Minibinder substitutions against a bacterial pyridoxamine 5'-phosphate oxidase

The site on this pyridoxamine 5'-phosphate oxidase posed a problem of mixed chemistry. A binder had to cover nonpolar strand residues while accommodating the arginines and lysines around them. Structures and outcomes here were all computed, so each effect on binding is a plausible estimate rather than a measurement.

Target sequence: MLAPEIKRIINEQRCFIATVSKQGLPNIVPKGTMRILNNGELVYAEIFGGTTLQNILDNPEAIMIAAVDKETKKLVRLRGKAEVIKKGELYEKITKQVEELKKGFPKPKVAVKIKVTEVIS

Starting binder, 86 residues: SNRRRFYYGVLLLIEKMGNVTEDELREAGRQLEAIVDANPGDLEGLMSEAVEFVARVHAAPDYDDELALHFEPDEEAIEEFERRLQ

Folding the sequences together gives this model.
Amino acid sequence: MLAPEIKRIINEQRCFIATVSKQGLPNIVPKGTMRILNNGELVYAEIFGGTTLQNILDNPEAIMIAAVDKETKKLVRLRGKAEVIKKGELYEKITKQVEELKKGFPKPKVAVKIKVTEVIS
Amino acid sequence: SNRRRFYYGVLLLIEKMGNVTEDELREAGRQLEAIVDANPGDLEGLMSEAVEFVARVHAAPDYDDELALHFEPDEEAIEEFERRLQ
């Protein structure tokens, strides 16, 4: 169960995802569509795929999420397990949200749901 | 080599997403190098410290962040960046 302040920070601040390759090479990128899905899960749109998606497919349990509240400087750091979602209601909802950004992005490769397994900070 | 690739990948992210001066990029590089050096053989510690560092550097206010939506540099982009800094 995520504390309300953690949920606020995830929804309001730029989130970064850390993943690791099959060979143990870490990777860090922002995922600006990351949002709280419910009291224990996050979701974001994986629009183009690439290294992050490949690492998630190879090591779905080696996920770390971080965001810093620009106002309070509080760090949120979460460990998680990823699930790739290629169809269904959640995928269609995420696809519509990306379309509504009006940035000319293609339909997302997948939606990524992240079950939080640990709050580190 | 894995740690060197990681270092330049993170530093490229900082360069592309921040409105950073050359001096600020060099200082970020020194801080990131210290994080890498503090976690020899500790992948999880490295990831944990580095993701906090990146999140703190990018906690800048009021900046249009289209790159936060789709920043996925490949190995070639990171290697080119490394060569540019050498």

Binder helices 1 and 3 lay against the target's strands, and the loop after helix 3 reached toward target R14, P30 and T52. Each trial modified the best design so far, called the incumbent.

Trial 1. The variant with M17E, E52L and A59M had far lower predicted affinity than the incumbent. It could not be placed reliably, so its contacts were unknown. Binder M17 had packed on target R14 and P30, A59 on target V68, and E52 on target L75 while forming a salt bridge with target R77. Leucine cannot keep that bridge, but the other substitutions may have mattered as much.

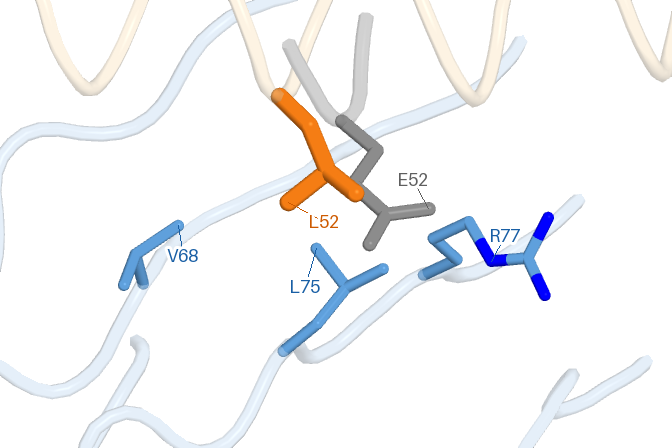
E52L beside target V68, L75 and R77, with the old side chain gray, the new one orange and target residues blue. These views use one predicted model apiece and draw its polar contacts as dashes; a bond that most other predictions lack is treated as absent in the text.

Trial 2. Together, D65L, A68M and P73V made the modelled interaction weaker. In the binder loop, L65 traded a salt bridge with target R14 for packing on target G32 and L101. M68 kept alanine's packing on target R14 and P30 but lost the backbone hydrogen bond to target G32, while V73 only grazed the target. The added nonpolar contact apparently did not repay the polar losses.

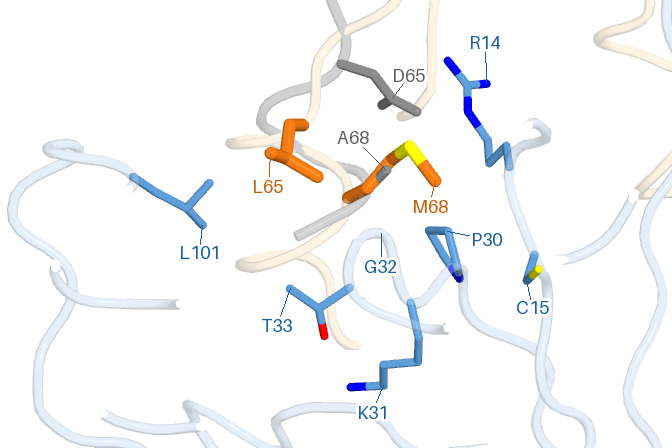
A68M and D65L near target R14, P30, G32 and L101.

Trial 3. F6L, A55R and L69F appeared in the predictions to compromise binding severely. No dependable complex emerged. Binder F6 had rested on target P26 and I28, and L69 on target G32, L101 and F105. Binder A55, in helix 3, had sat against target F16 and A66 to V68, where a long, charged arginine would plausibly fit poorly, though it was not tested alone.

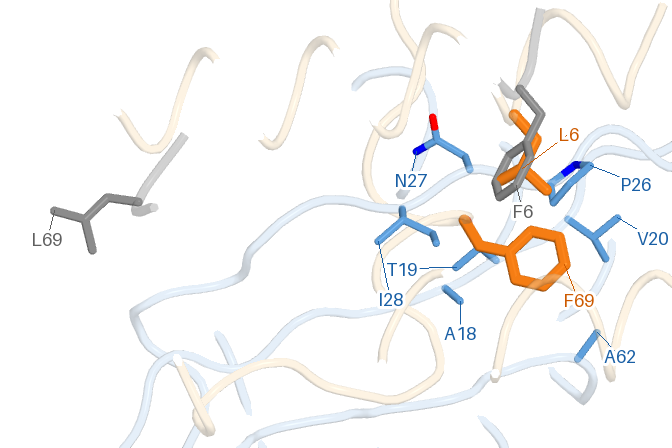
L69F and F6L, overlaid on the earlier design's pose, with target V20, P26 and I28.

Trial 4. The M17L, L46F and D65R variant was predicted to engage the target far less strongly than the incumbent did. Binder L17 packed on target F16 and P30, losing methionine's contact with target R14, and F46 gained packing on target P26. Binder R65 replaced the salt bridge to target R14 with a like charge that scarcely reached it. As in trial 2, losing this pairing was a possible cause.

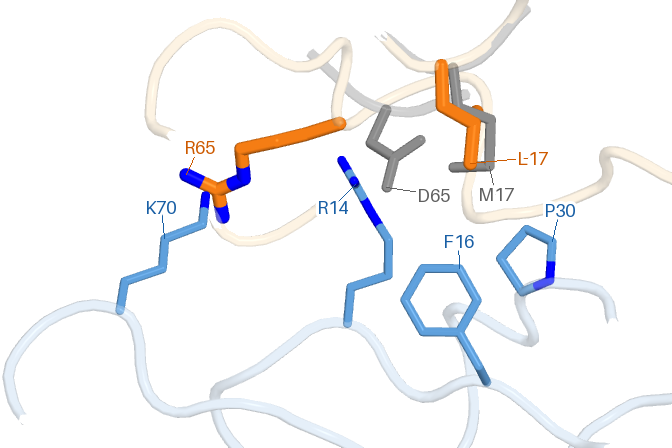
D65R and M17L with target R14, F16 and P30.

Trial 5. V51I gave higher predicted affinity and became the incumbent. Binder V51, in the middle of helix 3, had packed on target F16, A18, I28, M64, A66 and R77. Isoleucine kept these and added target I17 and I65, although binder A55 lost touch with target A66. The extra carbon probably filled this largely nonpolar hollow more completely.

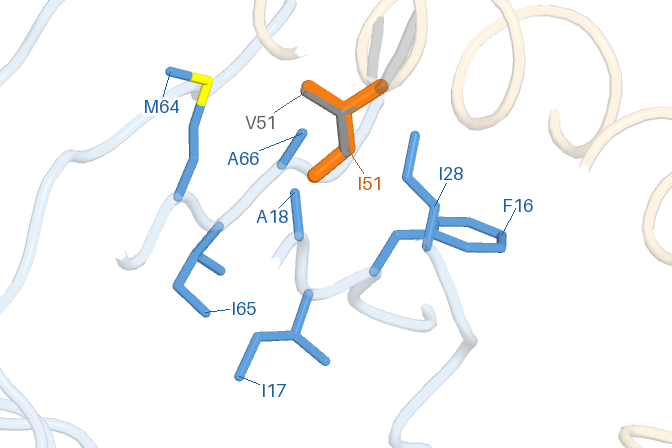
V51I among target F16, I17, A18, I28, M64, I65 and A66.

Trial 6. Relative to the incumbent, M17V, R56Y and L69S weakened the computed interaction. Binder V17 gained a backbone hydrogen bond to target R14. Binder Y56 kept the hydrogen bond to the target K73 backbone and added packing on target V68 and L75. Binder S69 hydrogen-bonded to target R14 and G32 but gave up leucine's packing on target L101, K103 and F105. Uncovering that patch may have outweighed the gains.

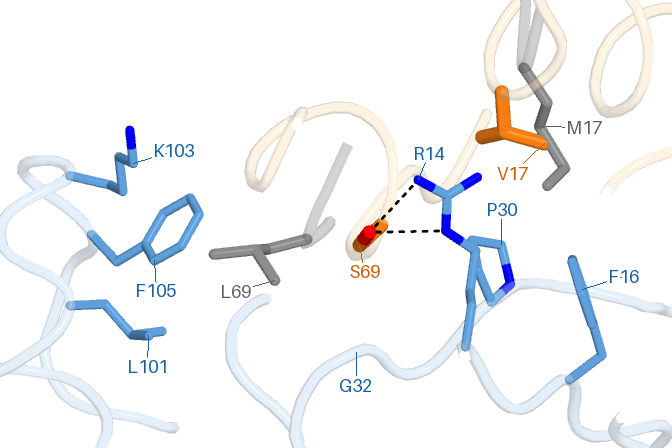
L69S and M17V with target R14, G32, L101, K103 and F105.

Trial 7. Per the modelling, E44W, I51Y and L67R greatly impaired binding. The variant's position on the target was unresolved. Binder E44 had formed a salt bridge with target R79, which tryptophan cannot do, while L67 had only brushed target P30. Tyrosine was probably too large for the hollow that binder I51 occupied, but its share of the loss was not isolated.

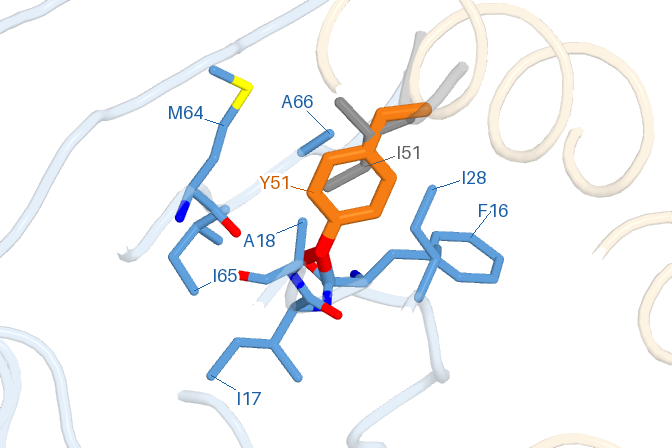
I51Y amid target F16, A18, I28, M64 and A66.

Trial 8. With E49D, E52D and A55I, the binder was expected to hold the target much less strongly. Binder position 49 lost its faint contact with target R77, and the shorter D52 lost both the R77 salt bridge and packing on target L75. Binder I55 touched more of the target than alanine had, including V68 and L75, yet binder I51 lost target I17 and A18. Bulk at 55 may have lifted the helix.

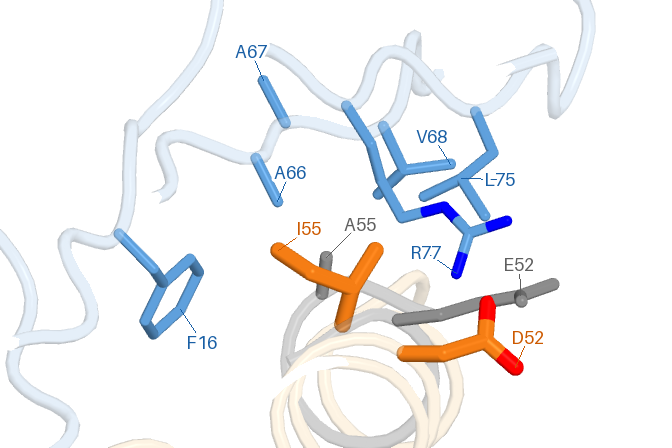
A55I and E52D with target F16, A66, V68, L75 and R77.

Trial 9. A50R alone left predicted affinity far lower. No trustworthy binding mode was found. Binder A50, in helix 3, had made only marginal contact with target I28, so lost contacts did not explain the result. Arginine may have crowded the interface or disturbed the binder's own helix packing.

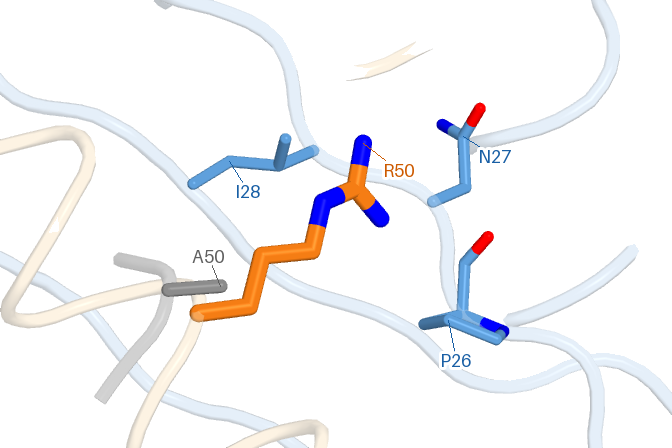
A50R next to target P26, N27 and I28.

Trial 10. N2L, V54A and E66L made the predicted interaction much weaker. The complex was too uncertain to assign contacts. In the incumbent, binder N2 had lain on target L25, V54 had packed on target F16, and E66 had no consistent partner. Shrinking V54 could have opened a gap beside F16, though the effects could not be separated.

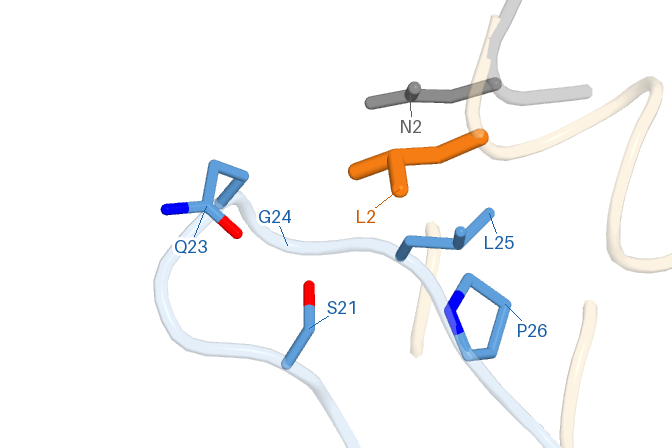
N2L, superposed on the earlier design's pose, near target Q23, L25 and P26.

Trial 11. H70Q appeared neutral in the computation and was not carried forward. Binder H70 had packed on target F48, which glutamine hardly reached, and binder E72 lost its hydrogen bond to target N27. Neither contact seemed essential.

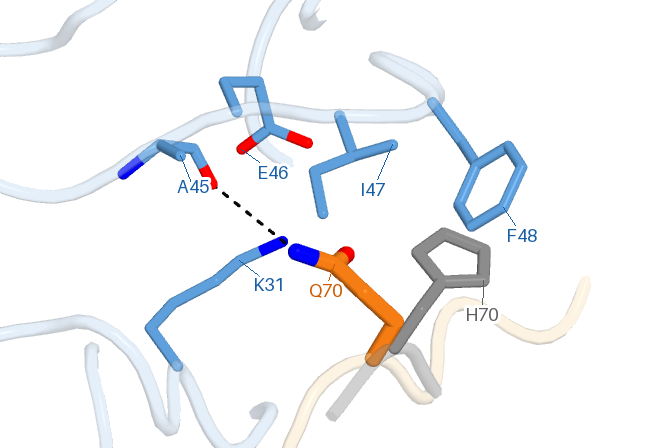
H70Q near target E46, I47 and F48.

Trial 12. The L43I variant was modelled to engage the target about as strongly as the incumbent, which stayed. Both side chains packed on target V20 and P26 from the start of helix 3. This patch seemed to accept either branching pattern in a nonpolar residue of that size.

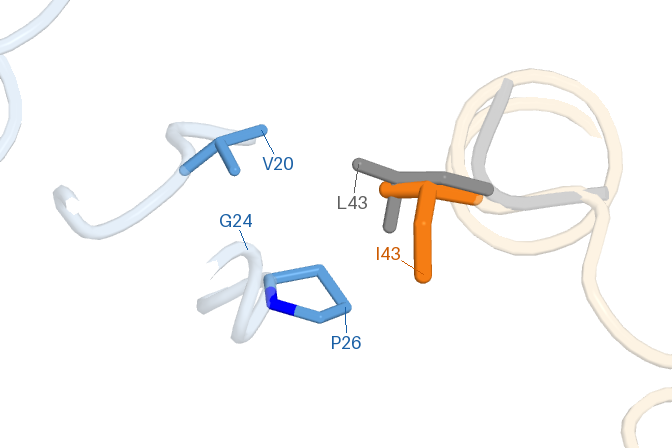
L43I against target V20, G24 and P26.

Trial 13. The combination of S48Y, I51L and F71I had lower computed affinity. Binder Y48 kept serine's hydrogen bonds to target R77 and added packing on target R77 and I120, while I71 still lay on target P30. Binder L51 lost target I17 and R77, and binder L13 lost target F16. Leucine may have fitted the hollow less well, but the other substitutions clouded that reading.

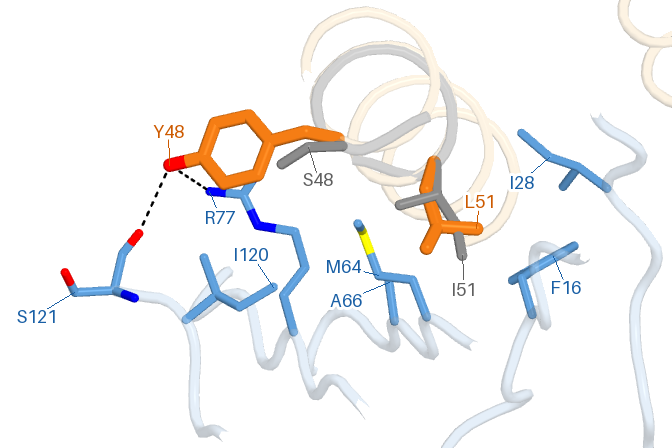
I51L and S48Y with target F16, I28, M64, R77 and I120.

Trial 14. H58E made the predicted interaction neither stronger nor weaker, and the incumbent stood. At the end of helix 3, binder H58 had packed on target F16, whereas glutamate only skimmed target R14 and formed no salt bridge. Binder V57 gained a backbone hydrogen bond to target R14, and binder R56 replaced A59 against target V68. These adjustments may have offset the loss.

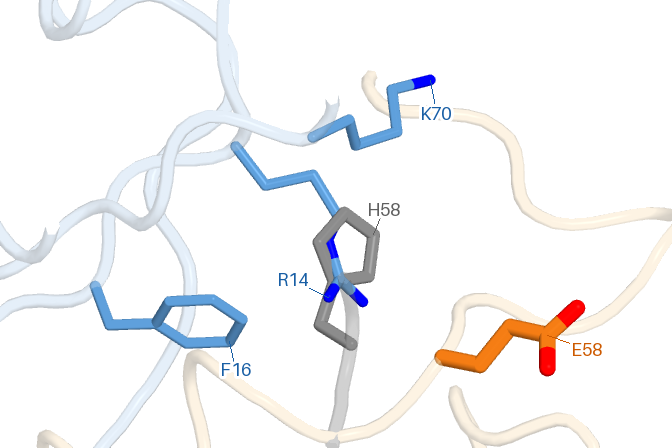
H58E near target R14, F16 and K70.

Trial 15. According to the prediction, E72L compromised binding. Binder E72 had formed a salt bridge with target K31 and hydrogen bonds to target N27 and T52, despite lying near the like-charged target E46. Leucine only packed on target T51, and binder L69 and F71 lost contacts with target G32 and P30, respectively. The carboxylate's polar network was probably worth more than relief from the repulsion.

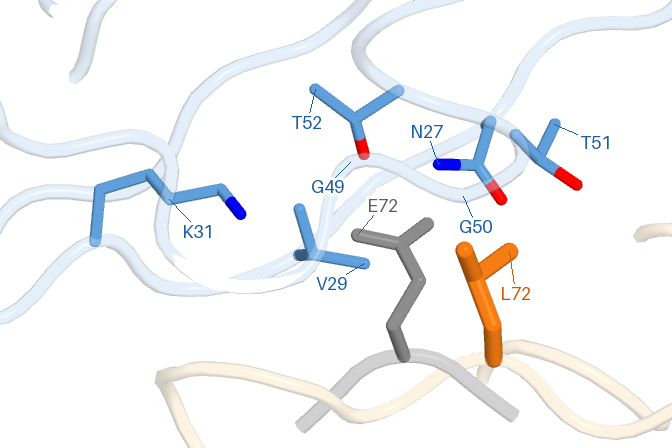
E72L with target N27, K31, T51 and T52.

Trial 16. The I51V, A60S and P73Y variant was predicted to engage the target more strongly and became the incumbent. Binder V51 gave up target F16, I17 and I65, and S60 made a new but glancing contact with target K70. Where proline had no lasting contact, binder Y73 packed on target N27 and V29, hydrogen-bonded to the target I28 backbone, and bonded through its own backbone to target T51. Since valine was the poorer choice in trial 5, tyrosine was the likeliest source of the gain, though it was never tested alone.

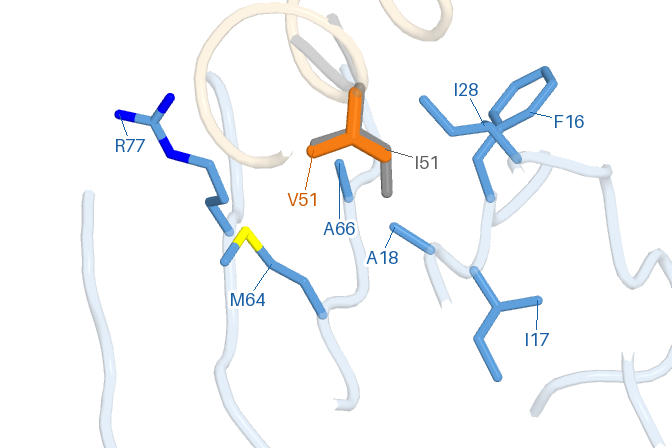
I51V among target F16, A18, I28, M64, A66 and R77.

The trial 16 variant was the overall best, with a confidently modelled interface and higher predicted affinity than the start. With position 51 back to valine, it differed from the start only by A60S and P73Y.

Final binder: SNRRRFYYGVLLLIEKMGNVTEDELREAGRQLEAIVDANPGDLEGLMSEAVEFVARVHASPDYDDELALHFEYDEEAIEEFERRLQ

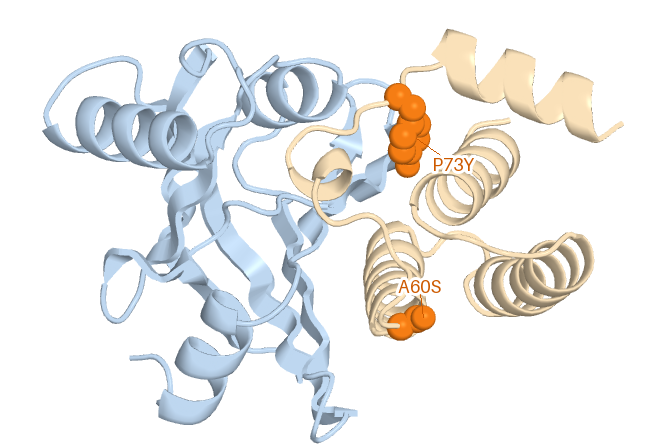
The final complex, with the target pale blue, the binder pale orange and side chains differing from the start as orange spheres.

The predictions favored a closely fitted nonpolar face on the target's strands. Binder position 51 suited valine or isoleucine, with isoleucine ahead in the only direct comparison, and position 43 took leucine or isoleucine. Binder F6, L13, M47 and V54 completed that face, and alanine remained the safest choice at 50 and 55.

Around it, the predictions favored glutamate at binder 72, facing target K31 and T52. Evidence from combined substitutions also supported acids at binder 44, 52 and 65 for target R79, R77 and R14, leucine at 69 for target L101 and F105, and tyrosine at 73, alongside S60, to reach target N27 to V29. Binder 58 and 70 tolerated the polar replacements tried. The predictions argued against arginine at 50, leucine at 72 and, less directly, bulky residues at 51 or 55 and trading salt bridges for extra nonpolar contact.